The target is a 4Fe-4S dicluster domain-containing protein from Bacillota.

Target sequence: MVGKKLSPRHAVVDIAACVACGTCEDVCPRGAIHIYQGQYAKVQEERCVGCGKCAQECPASLIKVEVRA

Starting binder, the first template: GEKAKKVVIKANFKAKKLVKKQGMKDRAKELEKLEGKDLLDAALDILQEVADKENDEELKDLVDELREMGDNGELSEVMIKALASSIKIGARKS

Folding the sequences together gives this model.
């Protein structure tokens, strides 16, 4: 368990459509999603557990929770 | 599309940064009652006031561009909602 297996589910952002409003960053309880360089939401995979709060709150519905490949 | 996306991204950054200092919590909450063009106009009115008070010429230019794009039907509902959300986040952090 050292070396941490990633959570089976994670948030996935449609980067092409994202306009960096910051709602996802504001609502994430684990600090797992941030606005990268002011341009788009980027998921820090080690912190994301796929809880879905960002997907629920995204005003553009650009975030999905998916099973990792 | 591509131009509108870039302008909205810049405006979202400015909104989160600058609205926090202006005590606009009640006005930001009023945005929740609006949609479409009414929402855009109210959001841009807030940003215009902030730009004037902060003497931020870049934000003034962004507001002008967004009004023109809105008048021309170049802003999607998604972009309008995102802009309003950025203002709400800025106001919450004030």
């Amino acid at each position: 368990m050292v070396g941490k297996k990633l959570s089976p589910r994670h948030a996935v952002v449609d980067i092409a459509a994202c306009v960096a409003c910051g709602t996802c960053e504001d609502v994430c309880p684990r600090g797992a999603i941030h606005i990268y360089q002011g341009q788009y939401a980027k998921v820090q995979e080690e912190r994301c557990v796929g809880c879905g709060k960002c997907a629920q709150e995204c005003p553009a519905s650009l975030i999905k929770v998916e099973v990792r490949a | 599309g591509e131009k509108a996306k870039k302008v909205v991204i810049k405006a979202n950054f400015k909104a989160k940064k600058l609205v926090k200092k202006q005590g606009m919590k009640d006005r930001a909450k009023e945005l929740e009652k609006l949609e479409g063009k009414d929402l855009l106009d109210a959001a841009l009115d807030i940003l215009q006031e902030v730009a004037d008070k902060e003497n931020d010429e870049e934000l003034k230019d962004l507001v002008d561009e967004l009004r023109e794009m809105g008048d021309n039907g170049e802003l999607s509902e998604v972009m309008i909602k995102a802009l309003a959300s950025s203002i709400k986040i800025g106001a919450r952090k004030s």

No binder described here has been made or tested; the structures and the effects on binding are all computed.

## Candidate 1: V78W

V78W appears to improve binding to the target, by prediction. Position 78 is on the binder's helix 5, where the valine packs against the target's A60. The tryptophan keeps that contact and also reaches V19 of the target. Nearby, the binder's S86 now packs on C21. A likely reason for the gain is size: a large aromatic ring can cover more nonpolar surface than valine can. W78 is carried forward in the template.

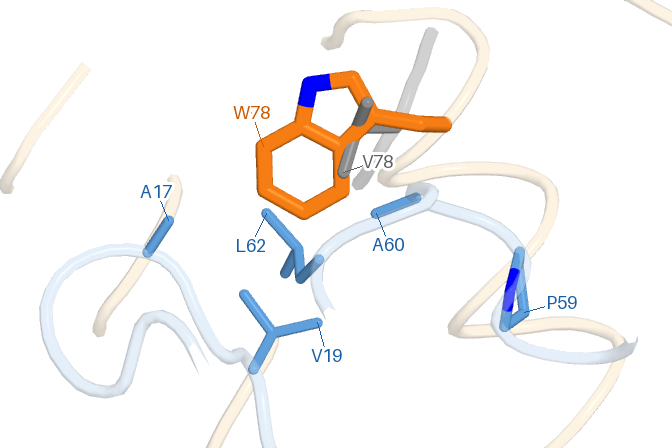
Close-up of V78W near the target's A17, V19, P59, A60 and L62, with the old side chain in gray, the new one in orange and the target's residues in blue. These views use one predicted model apiece and draw its polar contacts as dashes; the text follows the consensus of the predictions, so the two can differ.

## Candidate 2: A82G + R92G

According to the prediction, A82G + R92G makes the binder worse at holding the target. Both positions are on helix 5. In the template, A82 packs on the target's C21, and R92 forms a salt bridge with the target's D26. G82 keeps only a faint contact with C21 and P59, while G92 has no steady partner. W78 also loses V19, and S86 loses C21, though S85 picks up packing on C21. Glycine has no side chain to supply either the packing or the charge, which probably contributes to the loss. The two edits come together, so their shares can't be separated. The template stays as it was, with A82 and R92.

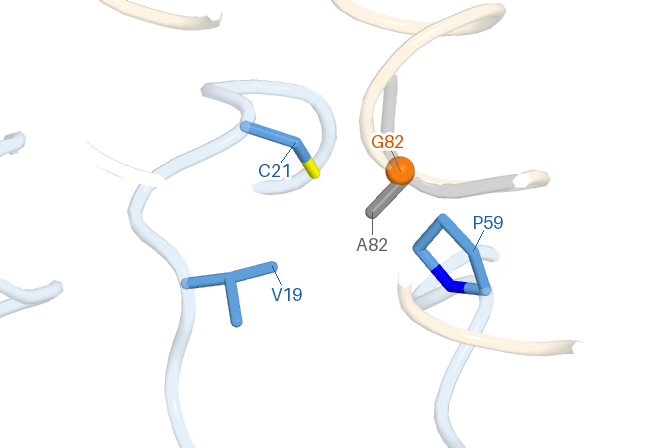
Close-up of A82G near the target's V19, C21 and P59.

## Candidate 3: I89R

With I89R, the binder is predicted to bind the target far less readily. I89 sits on helix 5 and packs on the target's G22 and D26. With arginine there, the model no longer settles on a trustworthy placement of the binder, so there are no new contacts to interpret. The target's acidic E25 and D26 are close by and might seem to invite a positive charge. Even so, the probable problem is that a long, charged side chain replaces a compact nonpolar one where the template relies on packing. I89 stays in the template.

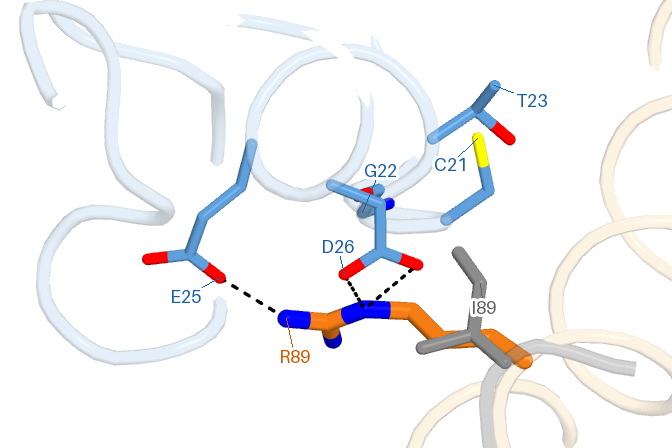
Close-up of I89R near the target's C21, G22, T23, E25 and D26.

## Candidate 4: K93R

K93R appears to have no effect on binding to the target, as far as the prediction can tell. Position 93 is near the end of helix 5, and K93 forms a salt bridge with the target's D26. R93 forms one with the neighboring E25 instead. Lysine and arginine are both positively charged, and the target offers two acidic residues here, so trading one partner for the other plausibly costs little. The edit is not carried forward, and the template keeps K93.

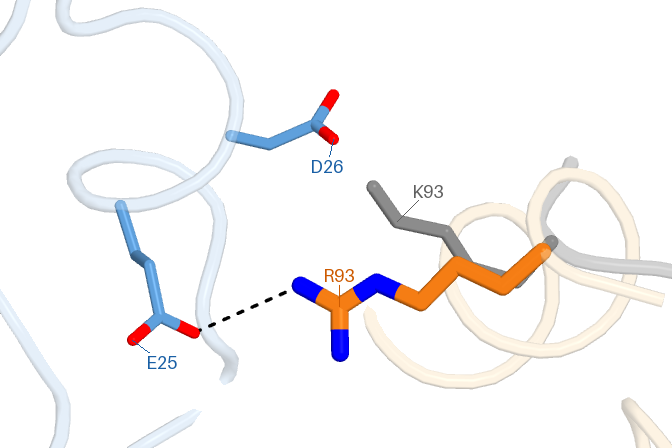
Close-up of K93R near the target's E25 and D26.

## Candidate 5: K5L

According to the prediction, K5L makes the binder worse at holding the target. K5 is on helix 1, at the other face of the contact. Its side chain hydrogen-bonds to the backbone of the target's A16 and packs on A17. L5 gives up both contacts and packs on V19 instead. Leucine is nonpolar and can't replace the hydrogen bond, and the new packing evidently doesn't make up for it in the model. The template keeps K5.

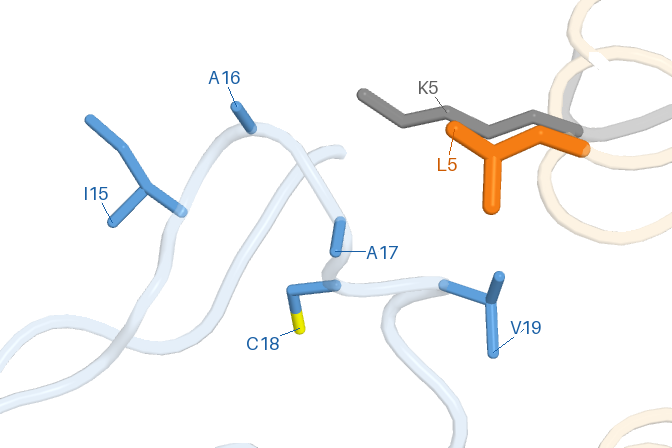
Close-up of K5L near the target's I15, A16, A17, C18 and V19.

## Candidate 6: K16R

With K16R, the binder is predicted to bind the target about as before. K16, also on helix 1, hydrogen-bonds through its side chain to the backbone of the target's A20 and C21, and it packs on C21. R16 keeps only the hydrogen bond to the backbone of A20. The contact list gets shorter, yet the predicted binding hardly moves. Perhaps the retained positive charge and the A20 hydrogen bond are enough, though the contacts alone don't settle it. The template keeps K16.

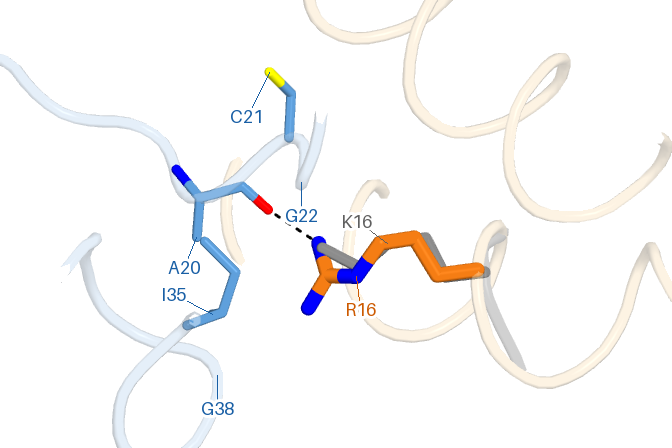
Close-up of K16R near the target's A20, C21, G22, I35 and G38.

## Candidate 7: N12F

N12F appears to impair binding to the target severely, by prediction. N12 lies on helix 1 between K5 and K16. Its side chain hydrogen-bonds to the backbone of the target's V19 and packs on C21. With phenylalanine, the model finds no placement it can stand behind, so the new side chain's contacts are unknown. Phenylalanine is bulkier and can't form the side-chain hydrogen bond that asparagine makes, and either difference could be to blame. The template keeps N12.

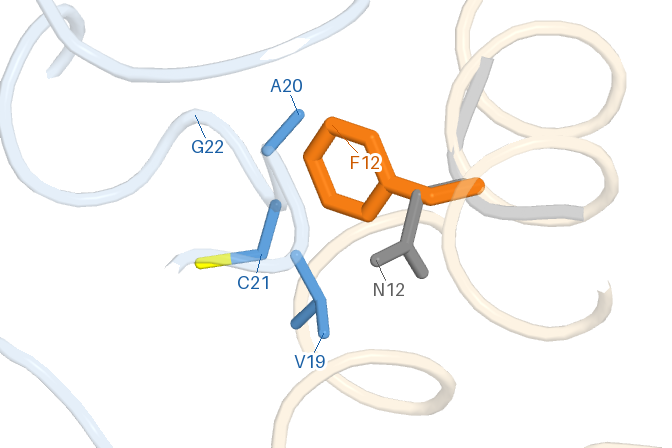
Close-up of N12F, with the variant laid onto the earlier design's pose, near the target's V19, A20, C21 and G22.

## Candidate 8: I89V

According to the prediction, I89V makes the binder no better or worse at holding the target. Back on helix 5, I89 packs on the target's G22 and D26, while V89 packs on D26 alone. The surroundings shift too: S85 gains packing on C21 but loses its hydrogen bond to T23, K16 loses its hydrogen bond to the backbone of C21, and A82 loses its packing on C21. Valine is slightly smaller than isoleucine but just as nonpolar, which may be why the change is tolerated. The template keeps I89.

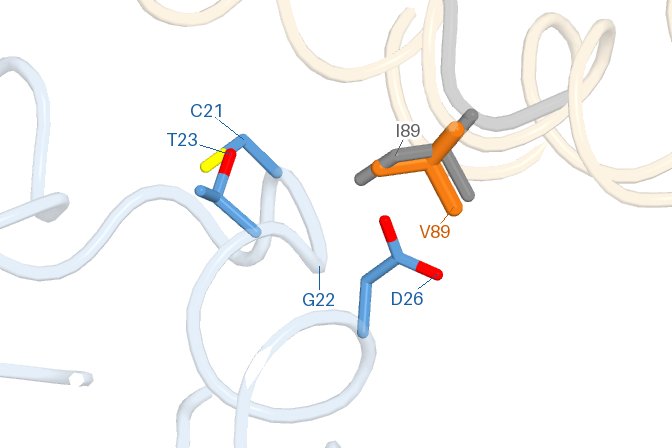
Close-up of I89V near the target's C21, G22, T23 and D26.

## Candidate 9: I89P

With I89P, the binder is predicted to bind the target far less readily. The template's I89 packs on G22 and D26 of the target; with proline, no reliable placement of the binder emerges. Proline is nonpolar, so polarity is an unlikely culprit. It does fit poorly within a helix, and a disturbed helix 5 would probably upset the neighboring contacts as well. The template keeps I89.

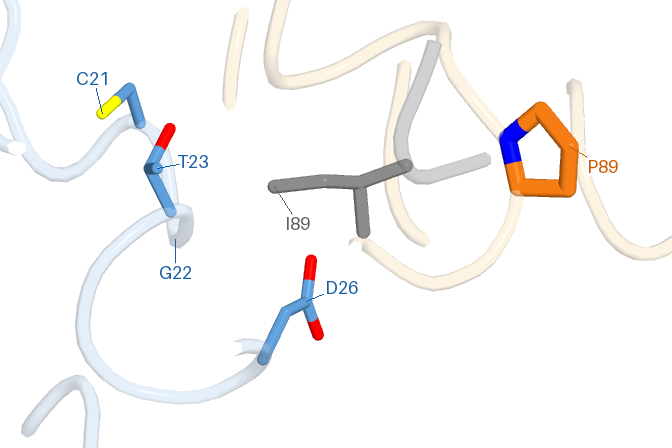
Close-up of I89P near the target's C21, G22, T23 and D26.

## Candidate 10: K81L + S86I

K81L + S86I appears to impair binding to the target severely, by prediction. Both edits are on helix 5. In the template, K81 makes only marginal contact with the target's P59, whereas S86 packs on C21. The model offers no dependable placement for the pair, so neither new side chain can be assigned a contact. Both edits replace a polar residue with a nonpolar one, and isoleucine is also much larger than serine. Which of them does the damage can't be told from this candidate. The template keeps K81 and S86.

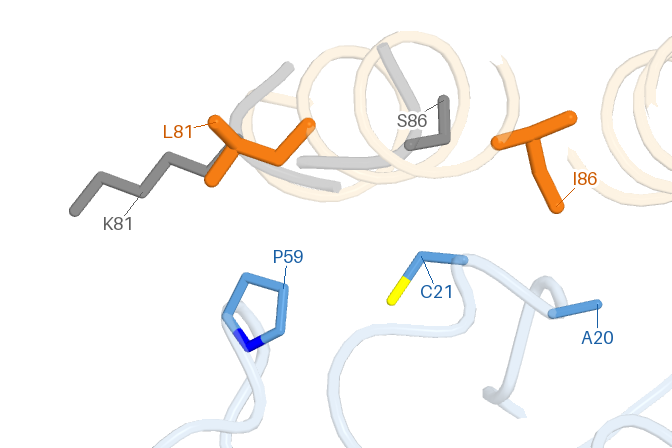
Close-up of S86I and K81L near the target's A20, C21 and P59.

## Candidate 11: W78S + K93R

According to the prediction, W78S + K93R makes the binder better at holding the target. W78 packs on the target's V19 and A60; S78 keeps only A60. R93 forms a salt bridge with D26, as K93 does, and S85 gains packing on C21. K93R alone makes no difference in candidate 4, so the gain may come from W78S or from the pairing, but W78S is not tried alone. The contacts don't explain why serine should do better here than the larger tryptophan. Both S78 and R93 are carried forward in the template.

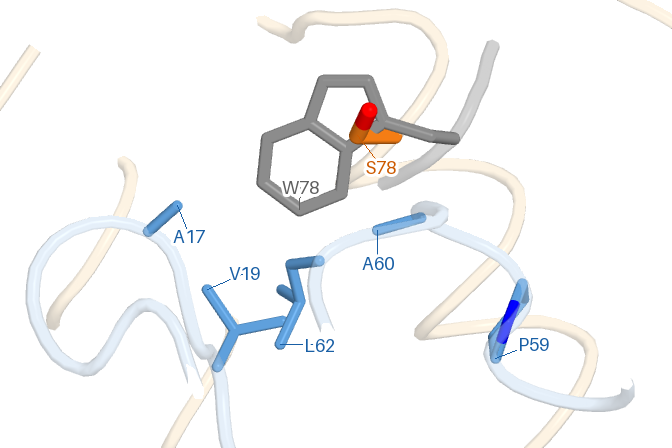
Close-up of W78S near the target's A17, V19, P59, A60 and L62.

## Candidate 12: S86H

With S86H, the binder is predicted to bind the target far less readily. S86 packs on the target's C21 from helix 5. Once histidine replaces it, the model can't place the binder with any confidence. Histidine is still polar, so lost polarity alone is a poor explanation; its greater size beside C21 is a more plausible one. The same reasoning would fit S86I in candidate 10, though K81L is present there too. The template keeps S86.

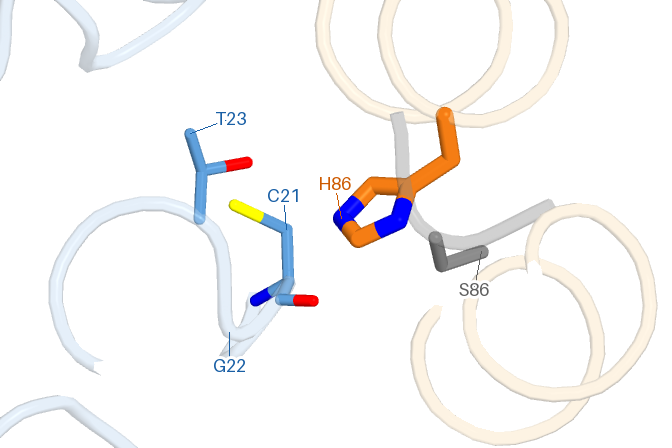
Close-up of S86H near the target's C21, G22 and T23.

## Candidate 13: N12D

N12D appears to impair binding to the target, by prediction. N12 hydrogen-bonds through its side chain to the backbone of the target's V19 and packs on C21. D12 keeps the packing but loses the hydrogen bond, and S85 on helix 5 loses its own packing on C21. Aspartate is close to asparagine in size but carries a negative charge, so the change in polar character, not bulk, is the likely cause. The template keeps N12.

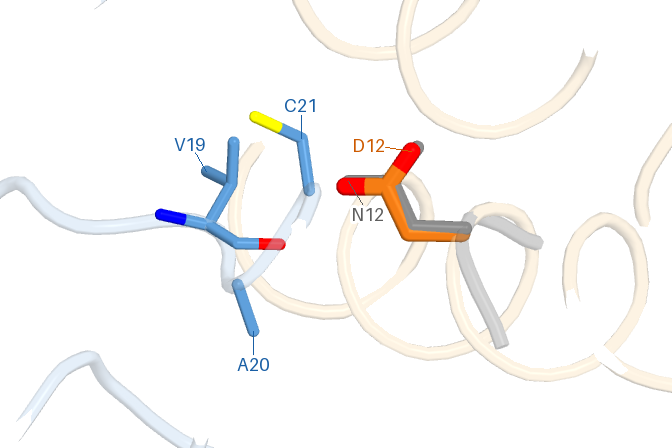
Close-up of N12D near the target's V19, A20 and C21.

## Candidate 14: S78K + R92K

According to the prediction, S78K + R92K makes the binder no better or worse at holding the target. K78 packs on the target's A60, as S78 does, and K92 keeps the salt bridge that R92 forms with D26. Lysine preserves the positive charge at 92, which plausibly explains why that contact survives. As the edits are tried together, small opposing effects could be hidden. Neither is carried forward; the template keeps S78 and R92.

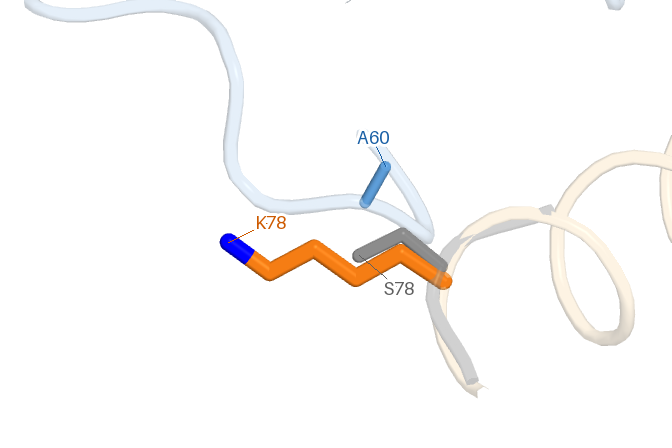
Close-up of S78K near the target's A60.

## Candidate 15: I89V

With I89V, the binder is now predicted to bind the target more readily. This is the edit from candidate 8, tried in a template that has S78 and R93 in place of W78 and K93. I89 and V89 both pack on the target's G22. Elsewhere, A82 loses its packing on C21 and S85 loses its hydrogen bond to T23, so the contacts don't account for the gain. The different result suggests that the value of valine depends on its surroundings. V89 is carried forward in the template.

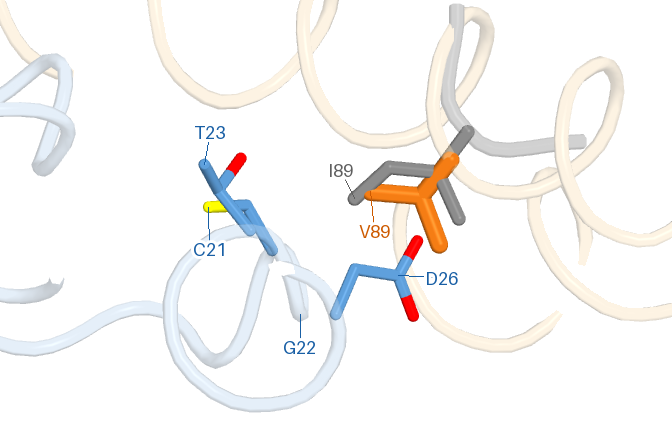
Close-up of I89V near the target's C21, G22, T23 and D26.

## Candidate 16: K5L

K5L appears to impair binding to the target severely, by prediction. As in candidate 5, leucine gives up the side-chain hydrogen bond to the backbone of the target's A16 and packs on V19. S85 regains a hydrogen bond to T23 but loses its packing on C21, and I9 no longer packs on Q39. The missing polar contact is again the likeliest reason, and the predicted cost is larger in this template. K5 stays.

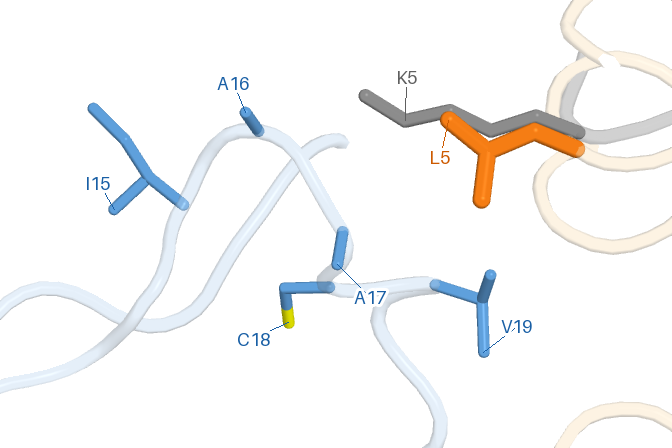
Close-up of K5L near the target's I15, A16, A17, C18 and V19.

## The overall best

The best design is the template that comes out of candidate 15. It differs from the starting binder by V78S, I89V and K93R, and it is predicted to bind far better.

Final binder: GEKAKKVVIKANFKAKKLVKKQGMKDRAKELEKLEGKDLLDAALDILQEVADKENDEELKDLVDELREMGDNGELSESMIKALASSIKVGARRS

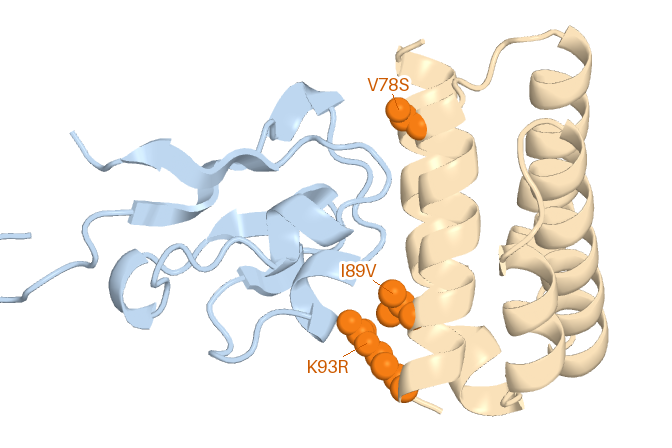
The whole final complex, with the target in pale blue, the binder in pale orange and the side chains that differ from the start shown as orange spheres.

## What this target wants from a binder

The predictions favor two helices that share the work around the target's V19 to D26 stretch. On helix 1, V8 and I9 supply nonpolar packing on V19, while K5, N12 and K16 reach exposed backbone with polar side chains. Position 5 calls for a side chain that can hydrogen-bond to A16; leucine fails twice. Position 12 favors neutral, polar asparagine over both phenylalanine and aspartate. Position 16 accepts lysine or arginine.

On helix 5, position 86 favors small serine beside C21. Histidine is predicted to be very costly, and isoleucine fares badly too, although only alongside K81L. Position 89 wants a compact, branched nonpolar residue that suits a helix: isoleucine or valine, not arginine or proline. Positions 92 and 93 favor positive charge facing E25 and D26. Lysine appears to serve as well as arginine at either one, while the loss seen with R92G is shared with A82G. Position 78 is permissive, and its best residue seems to depend on the rest of the binder.

The main things to avoid are bulk beside C21, nonpolar replacements for the side chains that hydrogen-bond to backbone, and anything that strains helix 5. It also pays to retest a neutral edit once the template changes, as I89V shows.